Mutating a nanobody against a bacterial HNH endonuclease

The target was a bacterial HNH endonuclease, or possibly one domain of it. The site lay across loops and a neighbouring helix, mixing exposed hydrophobic side chains with acidic and basic ones.

Target sequence: MSNEVDAKTARERAKAIAEQRRAERRNRKRKCVVCGVEESDKTPLTAHPEGIGPACKDEVTCLARKAASGR

Starting nanobody (VHH): QLQLQESGPGLVKPSETLSLTCTVSGGPVIRRRSLNGWIRQPPGKGLEWIGHILYSGRTFYNPSLENRVTISVDTSKNQFSLKLSSVTAADTAVYYCAREEVEGYSDLSTDYRGQGTLVTVSS

The predicted pose of the binder on its target:
């Protein structure tokens, strides 16, 4: 009885993980880890100095964008 | 399951300091690819980002608030906190603690948010 419930819950989690990984592969454009803007000629990204991922080269504009987003 | 819970006084007097704490459960407060922070929503208005703190302790604040905001971490209690000084009625809002976890170069992120707590600034 309990093993059947545990197995069903494990399958549901595995399905959710697989769906998340497929979405990640579809979304290959880099985004700033701070403000969320996509990398483009107008918003170039670089490695964050603290190694947390891609981040805007222009920090002033990045923080203004973050503040305007409400996130 | 990582969860966030705000705590602190719901009533603060004008000119005093608003102080809130976010308790993190189900995972460590310090994680290299995590941004822990605060957002708020004044009555009838949109969400306003307050600031965040990185695993290194470096802080980033909304420029409109930055001279009044301090965000800090207490690893022994698995908590991070907000202090907002010199409050006025304009600081009345629902305050949320939030955490964003970055997944490498993917544009998917995992966002966690508390229930929110109303803080009223009033005499």
């Amino acid at each position: 009885m309990s093993n059947e419930v545990d197995a069903k819950t494990a399958r549901e989690r595995a399905k959710a993980i697989a769906e998340q990984r497929r979405a990640e592969r579809r979304n290959r454009k880099r985004k700033c880890v701070v403000c969320g803007v996509e990398e483009s000629d107008k918003t170039p990204l670089t490695a964050h100095p603290e190694g947390i991922g891609p981040a805007c080269k222009d920090e002033v504009t990045c923080l203004a964008r973050k503040a305007a987003s409400g996130r | 399951q990582l969860q966030l819970q705000e705590s602190g006084p719901g009533l603060v007097k004008p000119s005093e300091t608003l102080s809130l704490t976010c308790t993190v459960s189900g995972g460590p407060v310090i994680r290299r690819r995590s941004l822990n922070g605060w957002i708020r929503q004044p009555p009838g208005k949109g969400l306003e980002w307050i600031g965040h703190i990185l695993y290194s302790g470096r802080t980033f604040y909304n420029p409109s608030l930055e001279n009044r905001v301090t965000i800090s971490v207490d690893t022994s209690k698995n908590q991070f906190s907000l202090k907002l000084s010199s409050v006025t009625a304009a600081d009345t809002a629902v305050y949320y603690c939030a955490r964003e976890e970055v997944e490498g170069y993917s544009d998917l992120s995992t966002d966690y948010r508390g229930q929110g707590t109303l803080v009223t600034v009033s005499s």

Residues are numbered sequentially along each chain, not by an antibody scheme. All structures and binding effects were model predictions, and experiments might show otherwise.

In the starting design, the first reference, the binder's CDR1 touched target Ile52, while CDR2 covered target Glu50, Ile52, Glu59 and Leu63. CDR3 reached target Arg28, Val33, Lys66 and Arg71, and framework Ile39, Leu47 and Trp49 lay against the target's C-terminal end. Each design was made from the reference, the best so far, and its mutations were carried forward only if it became the new reference.

1. Y55S/D107Y sent computed binding down. Binder Tyr55 had rested against target Glu50 and Ile52 and hydrogen-bonded to the Glu50 backbone, whereas binder Asp107 had no stable partner. Serine is probably too short to replace that ring, but the variant could not be placed reliably and neither mutation was tested alone.

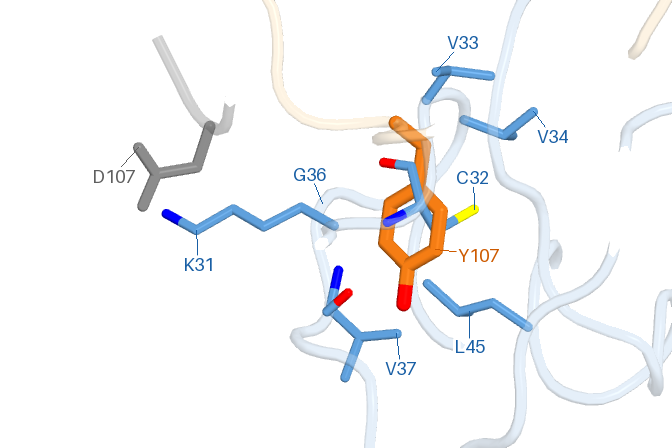
D107Y near target Lys31, Val33 and Val34, with the old side chain gray, the new one orange and target residues blue. Dashes in these pictures mark polar contacts in a single prediction; the text goes by what most predictions agree on, which may be fewer bonds.

2. With S56T/R58T, computed binding went down. Binder Ser56 had hydrogen-bonded to target Glu50, and binder Arg58 had lain along that glutamate while forming a salt bridge with target Glu59. The new pose was uncertain, though losing a long, positive side chain beside two acids was a plausible cost.

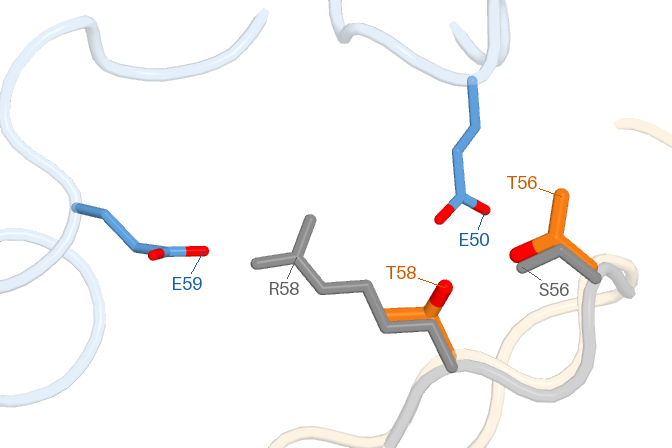
S56T/R58T with target Glu50 and Glu59.

3. Computed binding dropped for R32Y/L108F. Binder Arg32 had only grazed the target loop from Glu50 to Ile52, and binder Leu108 had made no lasting contact. No dependable pose emerged, and the old contacts did not explain the loss.

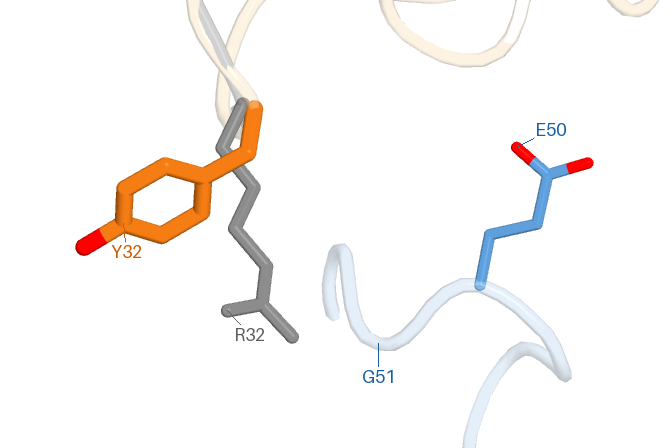
R32Y beside target Glu50 and Gly51.

4. L35G/D107N lowered computed binding. Binder Leu35 had brushed target Val33, Val34 and Ile52, while binder Asp107 had been unengaged. Glycine may have loosened CDR1 or uncovered this hydrophobic patch, but without a trustworthy pose that remained a guess.

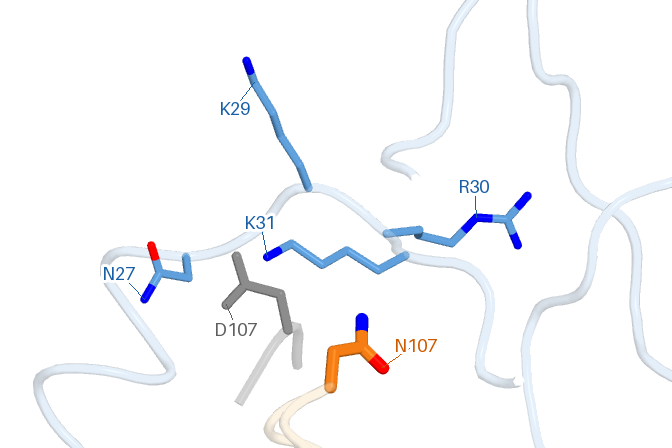
D107N with target Lys29, Arg30 and Lys31.

5. After Y55R/E100V, computed binding fell. The mutations removed both the binder's tyrosine against target Glu50 and Ile52 and the carboxylate that had bridged to target Lys66 and Arg71. Valine cannot pair with those charges, although either loss might have been enough, and the model found no convincing placement.

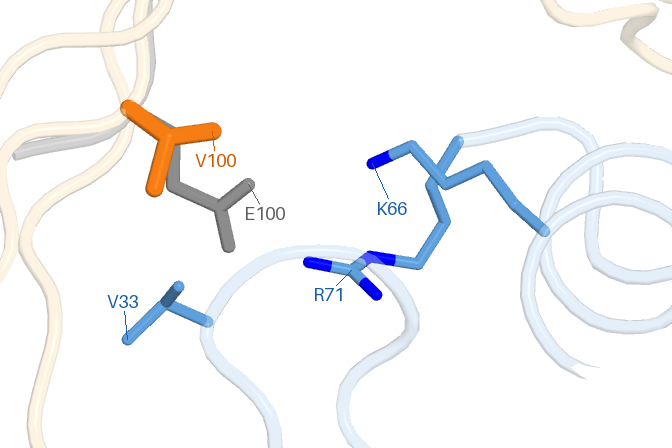
E100V with target Val33, Lys66 and Arg71.

6. Y105D/L108T took computed binding down. Binder Tyr105 had leaned on target Arg28, and binder Leu108 had lacked a regular partner. Aspartate might seem a good match for arginine, but it lacks the broad face that a ring offers a guanidinium group. That reading was tentative, since the pose was unresolved.

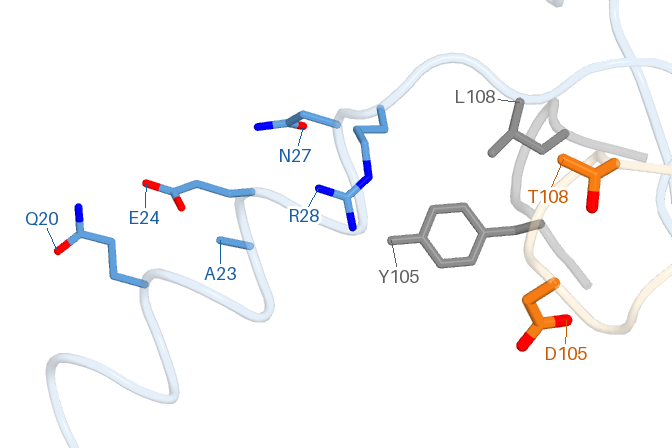
Y105D/L108T near target Glu24, Asn27 and Arg28.

7. For V102A/S106H, computed binding went down. Binder Val102 had sat against target Val33, while binder Ser106 had no persistent contact. Alanine may have been too small for the hydrophobic contact, or histidine too bulky for the loop, and the poorly defined complex could not distinguish the two.

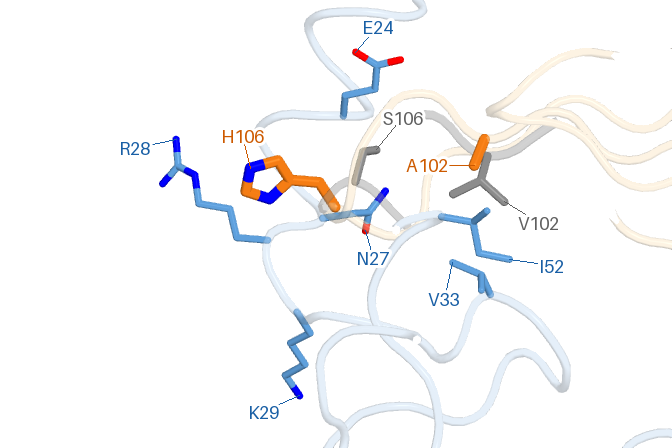
V102A/S106H with target Arg28, Lys29, Val33 and Ile52.

8. L35Y/S56E/E100K/S106L reduced computed binding. In the reference, binder Ser56 had bonded to target Glu50 and binder Glu100 to target Lys66 and Arg71, with the other two positions making little or no contact. Keeping that arrangement would have put acid beside acid and lysine beside two bases. Repulsion was therefore a reasonable suspect, though no reliable pose confirmed it.

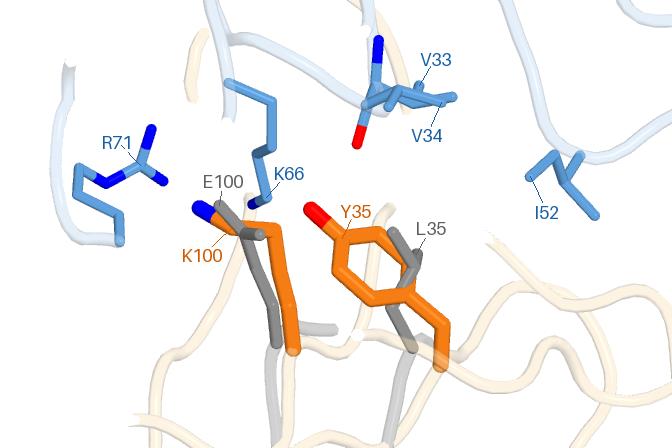
L35Y/E100K with target Val33, Val34, Ile52, Lys66 and Arg71.

9. V102T/E103Y left computed binding about level. Binder Thr102, similar in shape to valine, kept the contact with target Val33, and binder Tyr103 found no more of a partner than the glutamate had. The starting design remained the reference.

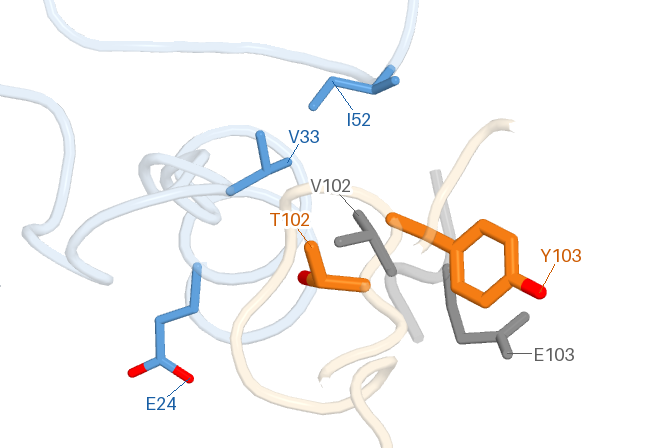
V102T/E103Y with target Glu24, Val33 and Ile52.

10. With R31I/D107Y, computed binding went up, and this design became the reference. Binder position 31 stayed off the interface, but Tyr107 settled against target Val33, Ile52, Gly53 and Pro54, a largely nonpolar surface better suited to a ring than to aspartate. Among other shifts, binder Arg33 gained packing with target Ile52, and binder Tyr55 lost its hydrogen bond. Tyr107 was the likelier contributor, which suggested that Y55S had been the liability in design 1, although R31I could not be discounted.

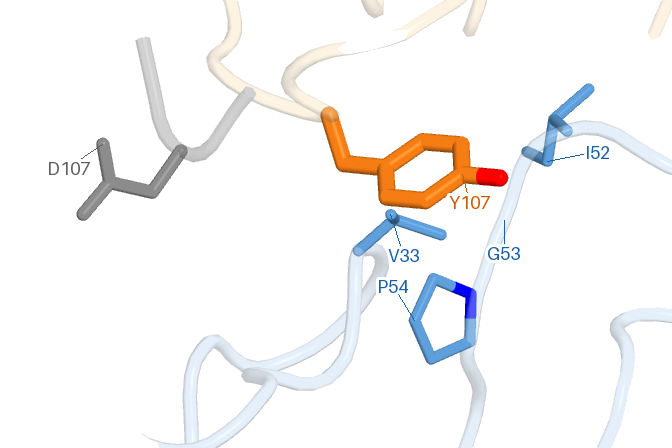
D107Y with target Val33, Ile52, Gly53 and Pro54.

11. F60Y/V102I raised computed binding, and both mutations joined the reference. Binder Phe60 had touched target Glu59 and Leu63; tyrosine kept Leu63, reached target Val34 and hydrogen-bonded to target His48. Binder Ile102, one carbon larger than valine, spanned target Val33 and Ile52. Either small extension could have improved the fit.

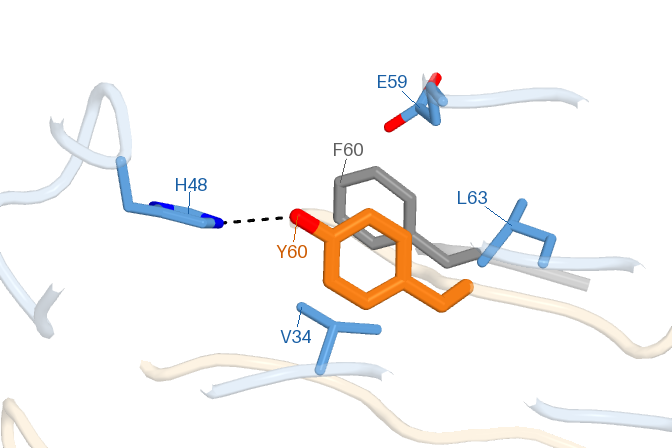
F60Y among target Val34, His48, Glu59 and Leu63.

12. The reversions I31R/I102V brought computed binding down. Binder Val102 still met target Val33 but no longer reached target Ile52, and binder position 31 had no steady contact either way. This pointed to the larger side chain at 102 being useful, without excluding an indirect effect at 31.

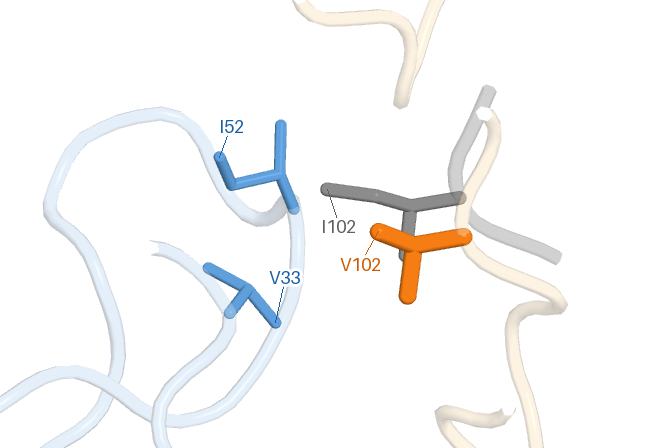
I102V beside target Val33 and Ile52.

13. Computed binding hardly moved with L54V/Y60N, so the reference stood. Binder Val54 retained the contact with target Glu50, while Asn60 kept target Leu63 but gave up Val34 and His48. Framework contacts grew, including a main-chain hydrogen bond between binder Trp49 and target Ala67. Either these compensated or the bond to His48 mattered less than it appeared to.

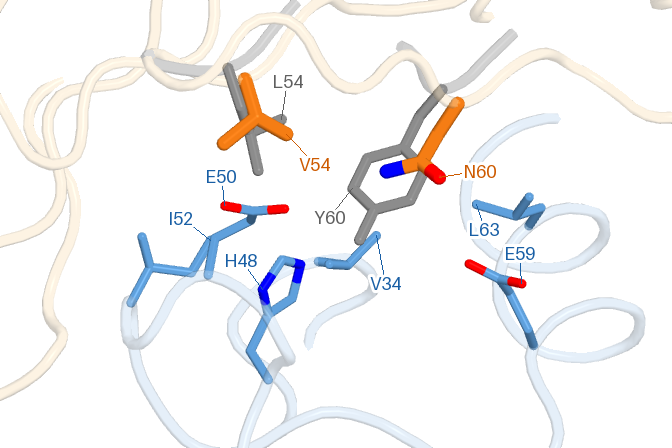
L54V/Y60N with target Val34, His48, Glu50 and Leu63.

14. R32G/R33K/H52A/Y61H moved computed binding down. Binder Lys33 still lay against target Ile52 but lacked the arginine's hydrogen bond to the target Gly51 backbone. Binder Gly32 and Ala52 shed only marginal contacts, and His61 skimmed target Leu63 as the tyrosine had. The missing bond or a more flexible CDR1 may have been responsible, but the mutations were not separated.

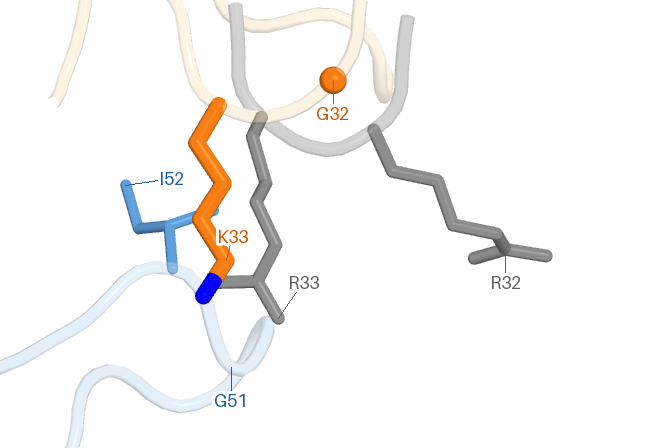
R32G/R33K beside target Gly51 and Ile52.

15. S34A/E103D/S106G/T110G sent computed binding up, and all four were carried into the reference. Their own contacts explained little: binder Ala34 and Gly110 had no stable ones, Asp103 grazed target Ile52, and Gly106 lightly met target Lys31, Cys32, Val33 and Pro54. Elsewhere, binder Tyr55 regained its bond to the target Glu50 backbone and binder Leu54 returned to target Ile52, while binder Arg33 lost its bond to target Gly51. Binder Tyr107 left target Gly53 and Pro54, and in the new reference lay by target Arg28 and Lys31. The glycines may have let CDR3 settle differently.

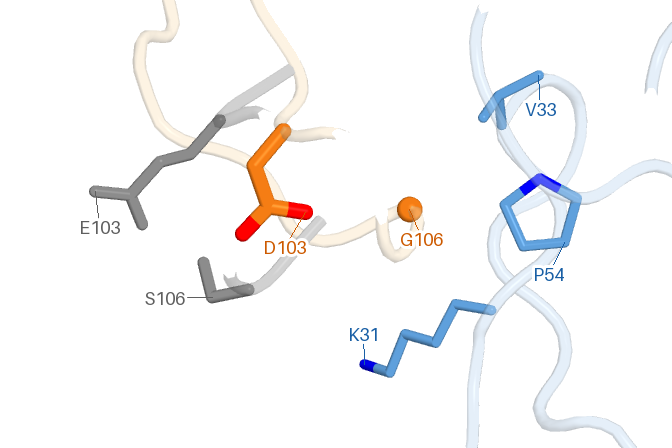
E103D/S106G with target Lys31, Val33 and Pro54.

16. With Y60F/D103E/G106T/Y107I, computed binding went down sharply. Binder Tyr107 had packed against target Arg28 and Lys31 and hydrogen-bonded to the Lys29 backbone, whereas isoleucine met only target Val33. The main-chain bond between binder Tyr105 and target Lys31 also vanished, as did the light contacts of binder positions 103 and 106. Binder Phe60 touched target His48 without a hydrogen bond. Given the tolerance at 60 in design 13, disruption of CDR3 seemed the likelier cause.

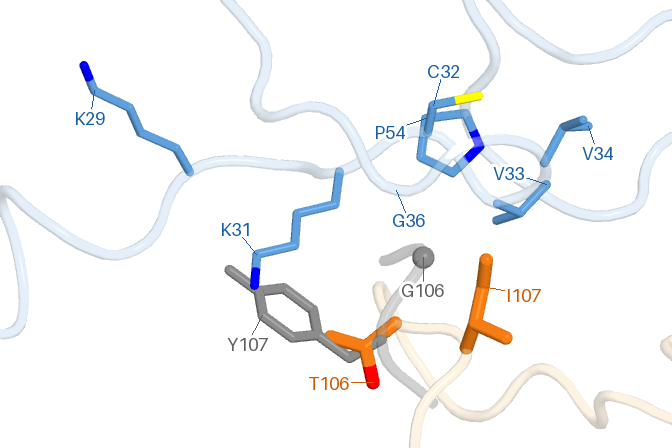
G106T/Y107I with target Lys29, Lys31, Val33 and Pro54.

17. G106T/Y107F caused a large fall in computed binding. Binder Phe107 lay against target Lys31 and Val33 but lost Arg28 and the bond to the Lys29 backbone. Binder Thr106 merely brushed target Arg28, and binder Tyr105 again lost its main-chain bond to target Lys31. This pair was thus enough for a steep predicted loss, although the missing hydroxyl could not be separated from the replacement of glycine by a branched residue.

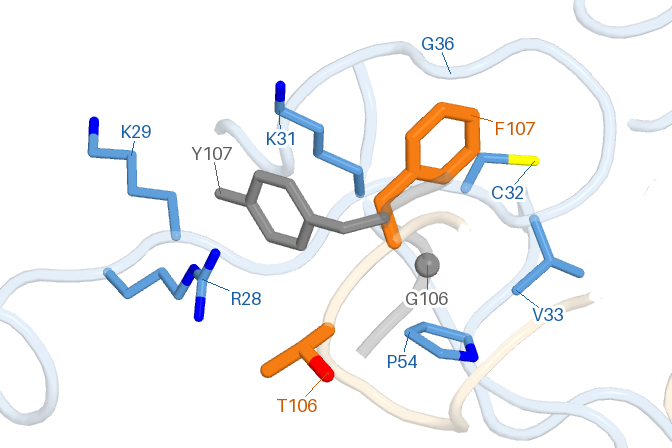
G106T/Y107F with target Arg28, Lys29, Lys31 and Val33.

The best overall was design 15, with computed binding far above that of the start and a confidently predicted interface. It carried R31I/S34A/F60Y/V102I/E103D/S106G/D107Y/T110G.

Final sequence: QLQLQESGPGLVKPSETLSLTCTVSGGPVIIRRALNGWIRQPPGKGLEWIGHILYSGRTYYNPSLENRVTISVDTSKNQFSLKLSSVTAADTAVYYCAREEIDGYGYLSGDYRGQGTLVTVSS

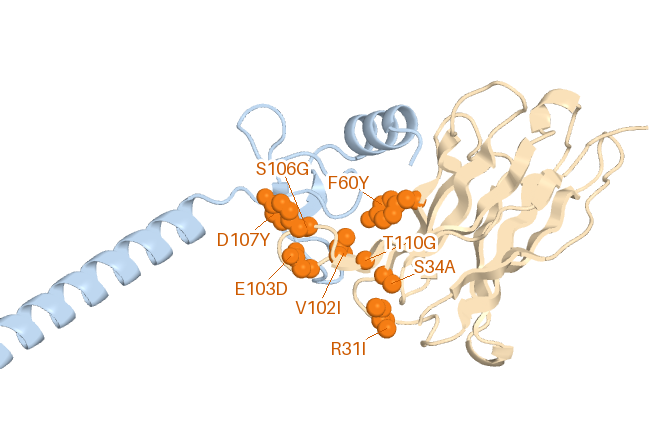
The whole final complex, with the target pale blue, the binder pale orange and side chains that differ from the start as orange spheres.

The predictions favored a CDR3 fitted closely to the target stretch from Arg28 to Val33. On the binder, that meant tyrosine at 107 for packing and a hydrogen bond, glycine at 106, a main-chain bond from Tyr105, and a branched hydrophobic residue, preferably isoleucine, at 102. Around target Glu50 and Ile52, they favored keeping binder Arg33, aromatic Tyr55, a small hydrogen-bonding Ser56 and positive Arg58. Binder positions 54 and 60 were more forgiving, accepting valine and asparagine together. At the target's basic C-terminal end, framework Trp49 supplied packing, while binder Glu100 and Asp111 paired with target Lys66 and Arg71, respectively.

Because mutations always came in groups, these preferences were inferences. The predictions argued against shortening the binder's side chains at 55, 58 and 105, against facing target Glu50 or Lys66 with like charges, and most strongly against replacing binder Gly106 and Tyr107 together.